# Reading the interface of a minibinder against an LprI-like protein

The target was the lysozyme inhibitor LprI-like N-terminal domain-containing protein from Pseudomonadota.

Target sequence: MAMKLIFGLMFFTCSLCYAESSLLDVCSPEVVDSQGVYECSKKKSKEADLELNNAYRELNDKVSVDYKADPLLGDELKSHIKKSQRAWIVLRDENCAIESFVTPSGTQAFETSMNYCIARESILRVRYLRGLKF

Starting minibinder: GFSEKEQELIAQIQIYNAMVQDFEKKDKKMKESGKSEKEIEKTREKSQAHLELQKKKVEDALKEVLQ

The two are predicted to dock like this:
Amino acid sequence: MAMKLIFGLMFFTCSLCYAESSLLDVCSPEVVDSQGVYECSKKKSKEADLELNNAYRELNDKVSVDYKADPLLGDELKSHIKKSQRAWIVLRDENCAIESFVTPSGTQAFETSMNYCIARESILRVRYLRGLKF
Amino acid sequence: GFSEKEQELIAQIQIYNAMVQDFEKKDKKMKESGKSEKEIEKTREKSQAHLELQKKKVEDALKEVLQ
């Protein structure tokens, strides 16, 4: 009975190690068709965008907690965070368009390239937002 | 799993392969729609120029893996 519990606990900790994702989580190299790569890359960009929205919300909530004694100052910081995020999204989209310019617009290759770039840059931004300290 | 540089290389290869497939579909569609041989050849030249640019991105990503 004790050996089974210890063995189960060790597998649980290994599962957490496998859950850690890299900065760029590309579609399987075994996916060779352009439609399949496009659909997978689209899912990757949507997942990264969701994580980005979560990190943005978490940051705003942290400011509310940390600045509850001076909520007007907290609101000022949230205003900077909001403007920073809006400017960064514009920058991200334009930089990804630069990176993807080698592909013709309106093709699956272009959309795949955009999706990969957006996913990568969005996860990088998530790390920045979660690392901010006040 | 794959390193960050290996994942970038895989991504650039996948994009190159998608471009090839997109251009093959476009070429077939132009032939089926009765486009002139001159229009088709002009499009093939543009497609090849795009492929050469993406090939350079694959090569650059490979150099990063091999550093």
């Amino acid at each position: 009975m004790a050996m089974k519990l210890i063995f189960g606990l060790m597998f649980f900790t290994c599962s957490l190690c496998y859950a850690e994702s890299s900065l760029l989580d590309v579609c399987s190299p075994e996916v060779v068709d352009s439609q399949g790569v496009y659909e997978c890359s689209k899912k990757k960009s949507k997942e990264a965008d969701l994580e980005l929205n979560n990190a943005y919300r978490e940051l705003n909530d942290k400011v509310s907690v940390d600045y509850k004694a001076d909520p007007l100052l907290g609101d000022e910081l949230k205003s900077h965070i909001k403007k920073s995020q809006r400017a960064w999204i514009v920058l991200r989209d334009e930089n990804c368009a630069i990176e993807s310019f080698v592909t013709p617009s309106g093709t699956q290759a272009f959309e795949t390239s955009m999706n990969y770039c957006i996913a990568r840059e969005s996860i990088l931004r998530v790390r920045y937002l979660r690392g901010l300290k006040f | 799993g794959f390193s960050e540089k290996e994942q970038e290389l895989i991504a650039q290869i996948q994009i190159y392969n998608a471009m090839v497939q997109d251009f093959e579909k476009k070429d077939k569609k132009m032939k089926e729609s009765g486009k002139s041989e001159k229009e088709i050849e002009k499009t093939r030249e543009k497609s090849q120029a795009h492929l050469e640019l993406q090939k350079k991105k694959v090569e650059d990503a490979l150099k990063e893996v091999l550093q």

All structures and binding effects described here were computed rather than measured, and may be mistaken.

## 1. Q7I+Q21Y

The first variant, Q7I+Q21Y, ranked lower than the starting design. In the binder's first helix, Q7 had hydrogen-bonded to the backbone of target L24, and Q21 to the backbone of target V32 and S34. Isoleucine merely lay against target L24 through V26, and tyrosine against S34. Exposed main chain probably preferred an amide partner to extra nonpolar surface, though the cost could not be divided between the sites.

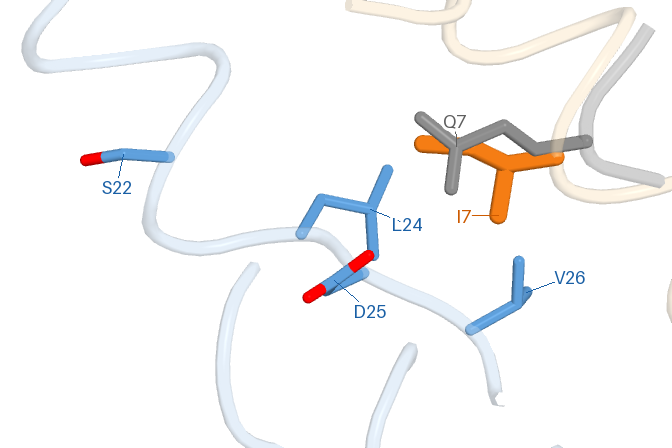
Binder Q7I beside target L24, D25 and V26, with the old side chain in gray, the new one in orange and target residues in blue. Here and below, any dashes link polar atoms that lie close in one sampled model; some don't hold up in repeat predictions, and the text doesn't count them.

## 2. A11W+L53W

Also made from the starting design, A11W+L53W underperformed it in silico. Each tryptophan kept its predecessor's partner: target Y116 for position 11, and target V102 for position 53 in the second helix. The pose shifted, however, bringing binder I15 against Y116 and taking binder M19 off target A109. The large rings may have displaced the helices without finding anything new to hold.

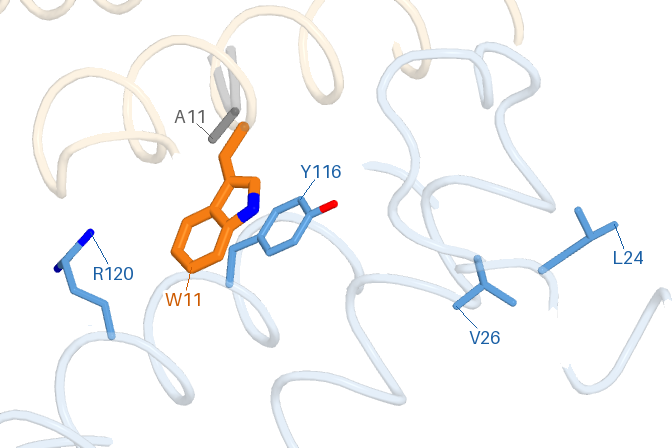
Binder A11W with target V26, Y116 and R120.

## 3. F2W+M19R

F2W+M19R ranked far lower than the starting design. The binder's loop residue F2 had rested on target P29, and its M19 against target T103 and A109. The variant could not be placed reliably, so its contacts were unknown. Putting a charge among methionine's uncharged neighbours was one plausible problem, but the larger ring at position 2 could also have contributed.

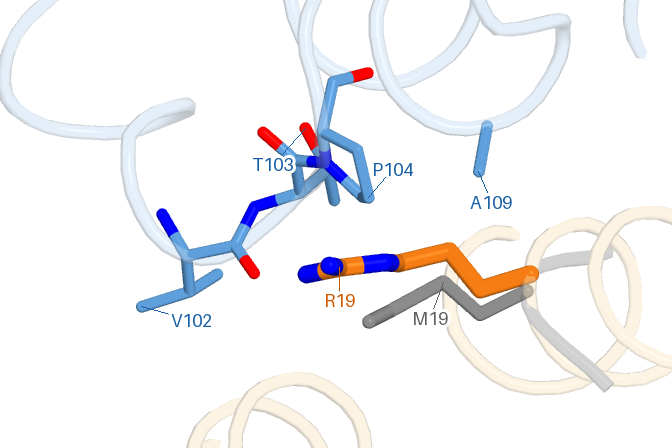
Binder M19R laid onto the earlier design's pose, near target T103, P104 and A109.

## 4. Q7N+H50R

With Q7N+H50R, the binder outperformed the starting design in silico. The shorter amide at position 7 exchanged the hydrogen bond to target L24 for bonds to D25 and the V26 backbone. In the second helix, H50 had bonded to the backbone of target V102; arginine extended this to F101 and T103 while staying against P104. Its long, donor-rich side chain seemed well suited to the carbonyls along this stretch. Either replacement could have supplied the gain, and both were carried forward.

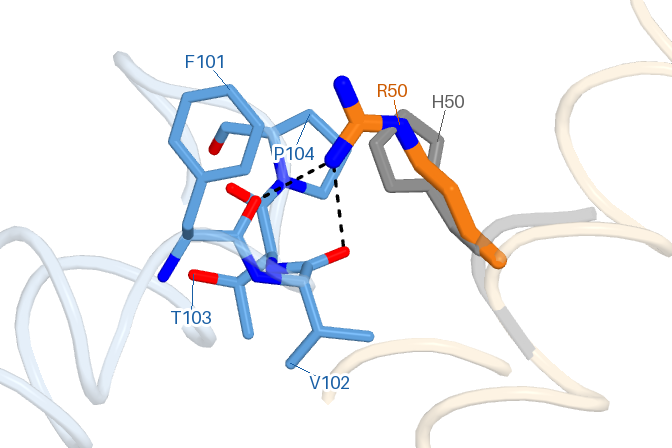
Binder H50R alongside target F101 through P104.

## 5. A11W+Q12N+F23Y+L53S

The combination A11W+Q12N+F23Y+L53S ranked far below the best design so far. Binder W11 reached target R120 as well as Y116, binder Y23 kept the contact with target P104, and position 12 had no lasting partner before or after. Serine at 53 only grazed target V102, which leucine had covered. Crowding at 11 and lost nonpolar contact at 53 were both reasonable suspects.

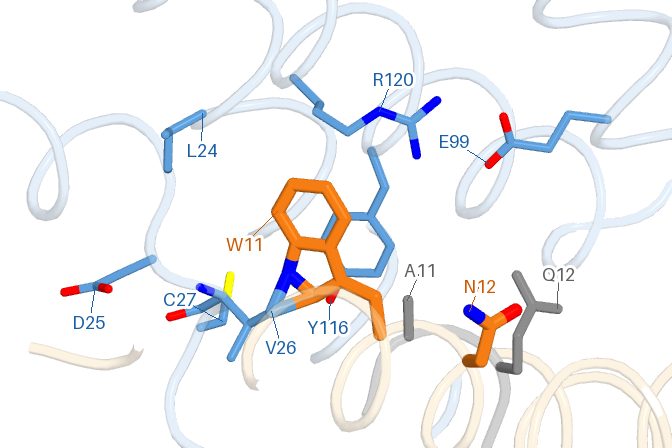
Binder A11W+Q12N with target residues including E99, Y116 and R120.

## 6. Q14N+R50M

Q14N+R50M underperformed the best design so far by a wide margin in silico. Binder N14 still met target V37 and hydrogen-bonded to Y116, but lost glutamine's bonds to the backbone of target C27 and S28, presumably for want of a methylene. Binder M50, with no side-chain donor, simply leaned on target V102. Both helices had therefore given up bonds to the target's main chain.

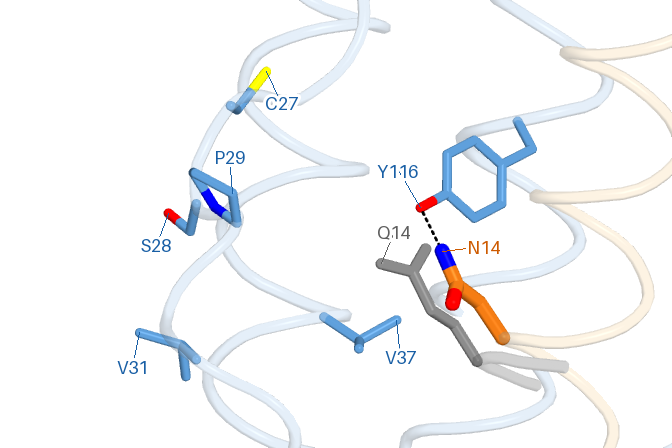
Binder Q14N among target C27, S28, V37 and Y116.

## 7. Q21L+D22S

Next came Q21L+D22S, which ranked far lower than the best design so far. Binder Q21 had hydrogen-bonded to target V32 and S34, while binder D22 touched target T107 and bonded to the A109 backbone. No dependable arrangement emerged for the variant. Leucine's lack of polar atoms and serine's short reach may have removed those links, including a carboxylate well placed near the start of a target helix.

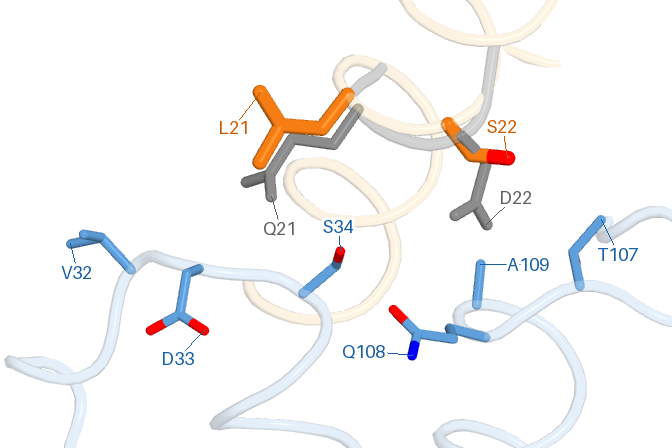
Binder Q21L+D22S superposed on the earlier pose, with target V32, S34, T107 and A109.

## 8. Q14I+I15L+R50A+K57I

The variant Q14I+I15L+R50A+K57I greatly underperformed the best design so far in silico, and its position on the target was uncertain. Binder Q14, R50 and K57 had all bonded to target backbone, the last at E99, while binder I15 lay against target S113. None of the new side chains could hydrogen-bond, which offered a likely explanation without singling out a position.

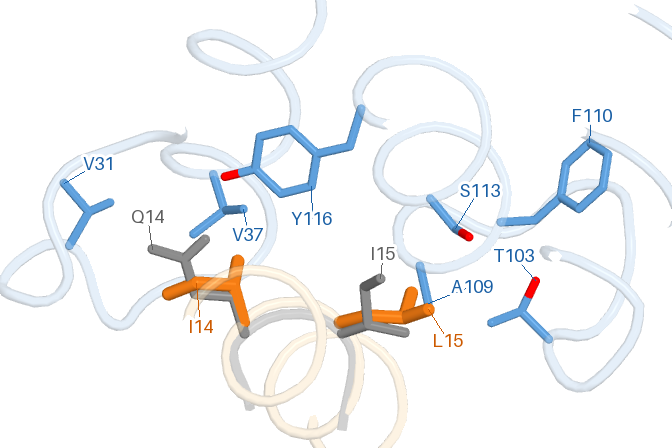
Binder Q14I+I15L overlaid on the earlier pose, near target V37, S113 and Y116.

## 9. Q14F+F23Y

Against the best design so far, Q14F+F23Y ranked much lower. Phenylalanine at 14 sat against target V37 and Y116 but made none of glutamine's hydrogen bonds, and binder I10 lost contact with target P29. Tyrosine at 23 stayed on target P104. The contacts pointed toward position 14, although the added hydroxyl at 23 was not tested alone.

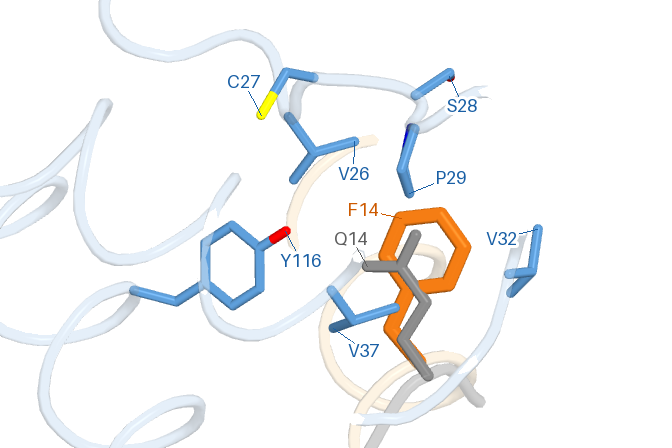
Binder Q14F with target C27, S28, V37 and Y116.

## 10. G1N+N7W+A18N+R50H

G1N+N7W+A18N+R50H fell far below the best design so far in the ranking. Binder position 1 lost a marginal contact with target D25, and binder W7 lay on target P29 instead of bonding to D25 and V26. Histidine at 50 kept only target V102 as a hydrogen-bond partner, while binder M19 and Q54 lost contact with that valine. Binder N18 gained a bond to target T112, apparently too little to compensate.

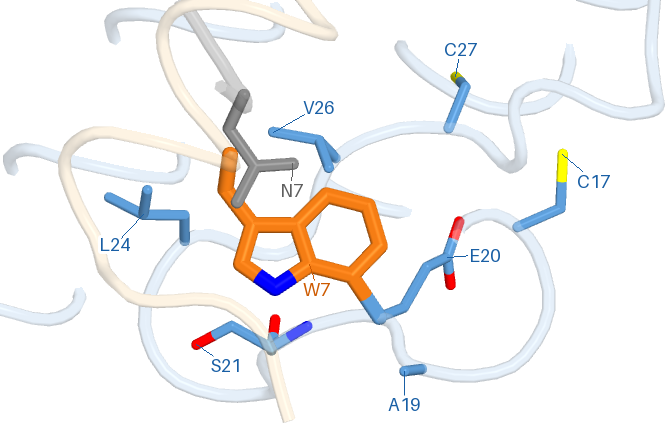
Binder N7W with target residues including L24, V26 and C27.

## 11. F2Y+E8N

F2Y+E8N ranked higher than the best design so far, and both replacements were kept. Tyrosine behaved like phenylalanine, resting on target P29 and bonding through its own backbone to target D25. Binder E8 had formed a salt bridge with target R120 but also sat near the negative target E99; N8 had no persistent partner. Relief of that repulsion may have outweighed the lost bridge, though a contribution from tyrosine could not be excluded.

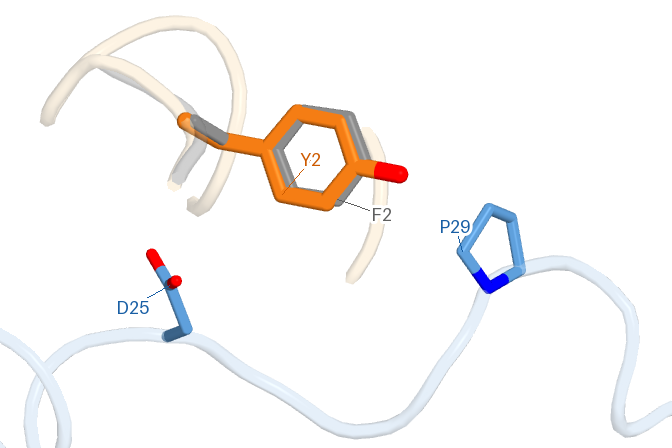
Binder F2Y next to target D25 and P29.

## 12. Q14N+A18L+Q21D+L53N

Q14N+A18L+Q21D+L53N ranked about level with the best design so far and was not adopted. The pose shifted, binder positions 14, 21 and 22 lost their bonds to target backbone, and binder N53 scarcely reached target V102. In exchange, binder L18 added contacts with target Q108 and T112, binder D21 formed a salt bridge with target K4, and binder Y16 and N17 engaged the same N-terminal segment. These new contacts may have offset the losses.

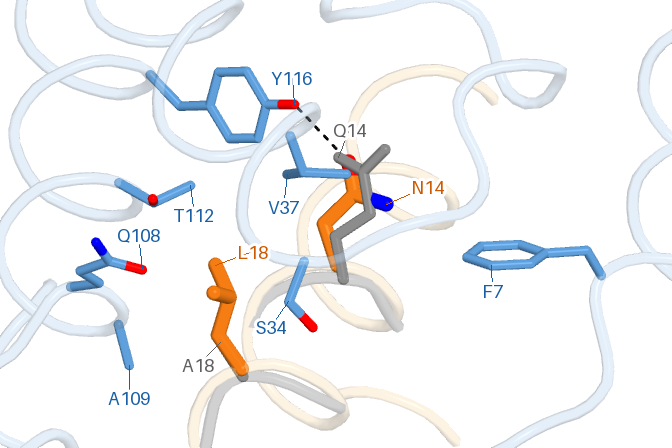
Binder Q14N+A18L near target S34, V37, T112 and Y116, with the old binder laid onto the new pose.

## 13. A11P+I15Y+Q54R+K57H

In silico, A11P+I15Y+Q54R+K57H heavily underperformed the best design so far. The original residues had contacted target Y116, S113, V102 and E99, respectively, but the new complex was too uncertain to read. Proline, lacking a backbone NH, may have disrupted the first helix, and the other replacements could have added to the damage.

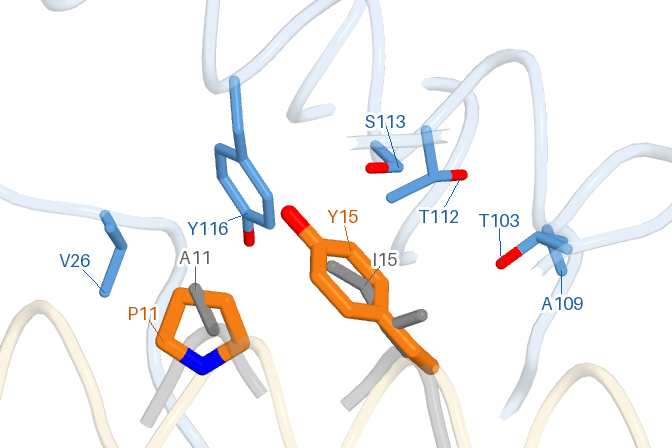
Binder A11P+I15Y with target V26, S113 and Y116.

## 14. K38E+K55F

K38E+K55F left the ranking essentially unchanged, and the best design so far stayed in place. Neither of these second-helix positions held a steady contact with the target before or after. That probably explained why a charge reversal and a new aromatic ring together made so little difference.

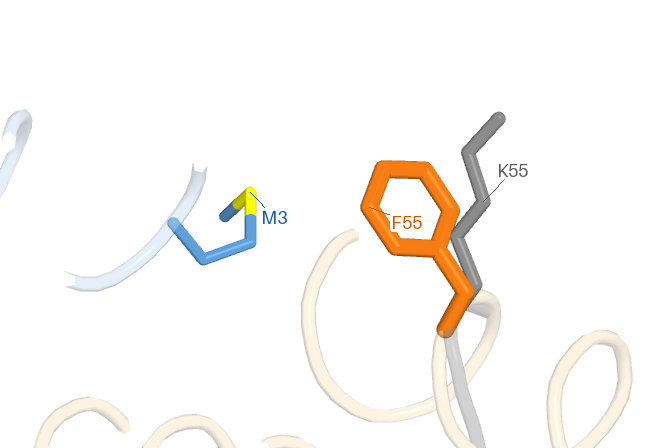
Binder K55F and target M3, with the old binder superposed on the new pose.

## 15. N7Q+I13T+K26E+T43S

The variant carrying N7Q+I13T+K26E+T43S ranked lower than the best design so far. Of these binder positions, only 7 consistently engaged the target. Glutamine kept the bond to the backbone of target V26 and reached S22, but both it and binder Y2 lacked the earlier bonds to target D25. This suggested that the shorter amide fitted the loop better, although indirect effects of the other replacements remained possible.

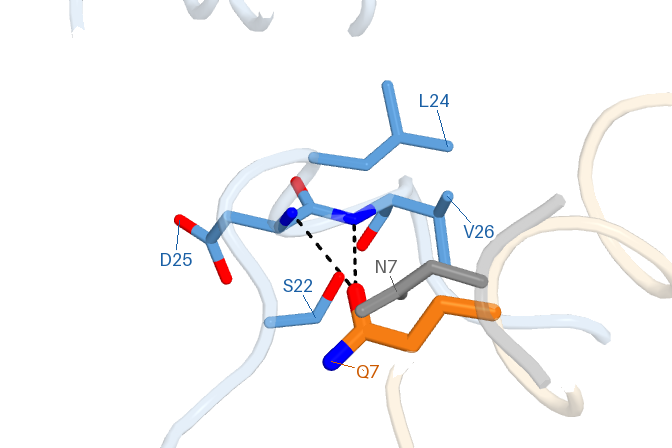
Binder N7Q beside target S22, D25 and V26.

## 16. M19W+Q54Y

M19W+Q54Y ranked much lower than the best design so far. Tryptophan kept methionine's partners and added target P104, while tyrosine touched target T103 as well as V102. Binder D22 gained a bond to the backbone of target Q108, but binder F23 lost P104. The rings may have crowded out F23, though the contacts did not account for so large a drop.

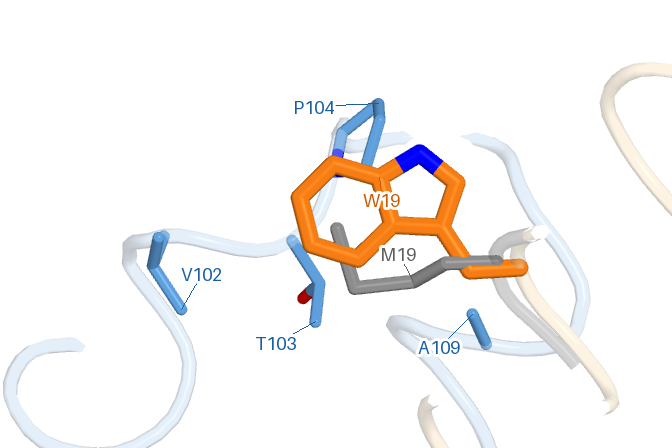
Binder M19W among target V102, T103, P104 and A109.

## 17. Q14F+R50K

The pair Q14F+R50K sharply underperformed the best design so far in silico and gave no trustworthy placement. Phenylalanine could not have reproduced binder Q14's hydrogen bonds to target C27, S28 and Y116. Lysine preserved the charge at 50 but perhaps could not span the target's F101 to T103 backbone as arginine had. Its share in the loss remained unknown.

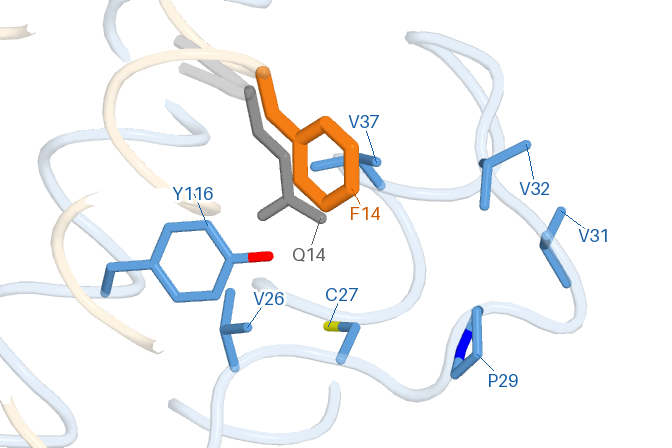
Binder Q14F with target C27, V37 and Y116.

## 18. I13T+A18S+K42E+L53I

I13T+A18S+K42E+L53I outperformed the best design so far in silico, and all were retained. Binder positions 13 and 42 stayed without regular partners, serine at 18 lay against target S34 and A109 as alanine had, and isoleucine at 53 kept target V102. Binder R50 even lost its bond to target T103. The contacts did not explain the improvement.

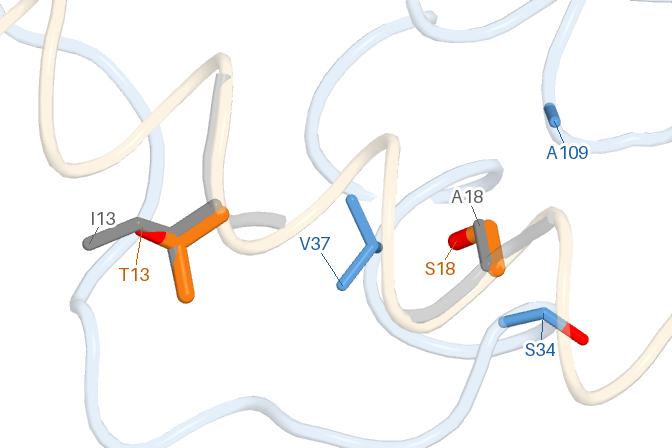
Binder I13T+A18S with target S34, V37 and A109.

## The resulting design and what the predictions favored

The overall best design carried F2Y+Q7N+E8N+I13T+A18S+K42E+H50R+L53I. It ranked far higher than the start, and its interface was predicted with confidence.

Final sequence: GYSEKENNLIAQTQIYNSMVQDFEKKDKKMKESGKSEKEIEETREKSQARLEIQKKKVEDALKEVLQ

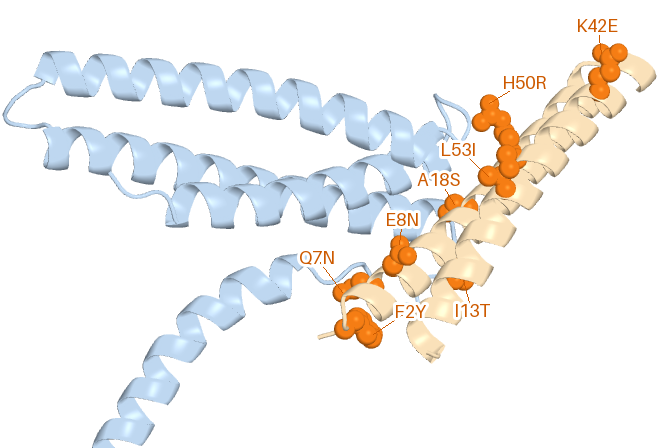
The whole final complex, with the target in pale blue, the binder in pale orange and side chains that differ from the start as orange spheres.

Above all, the predictions favored polar side chains able to reach the target's exposed backbone. On the binder's first helix, that meant asparagine at 7 for target D25 and V26, glutamine at 14 for target C27, S28 and the Y116 side chain, glutamine at 21 for target V32 and S34, and aspartate at 22 for target Q108 and A109. On the second, it meant long donors: arginine at 50 for target F101 and V102, and lysine at 57 for target E99.

Around those bonds, the favored design used aromatic rings at 2 and 23 against target P29 and P104, medium-sized nonpolar residues at 10, 15, 19 and 53, small residues at 11 and 18, and a neutral residue at 8. Binder M19, I53 and Q54 together covered target V102.

The predictions generally disfavored exchanging backbone-bonding residues for hydrophobic ones, adding tryptophan at binder positions 7, 11, 19 or 53, and placing proline within the first helix. Because every variant combined replacements, each of these preferences remained an inference about predicted binding.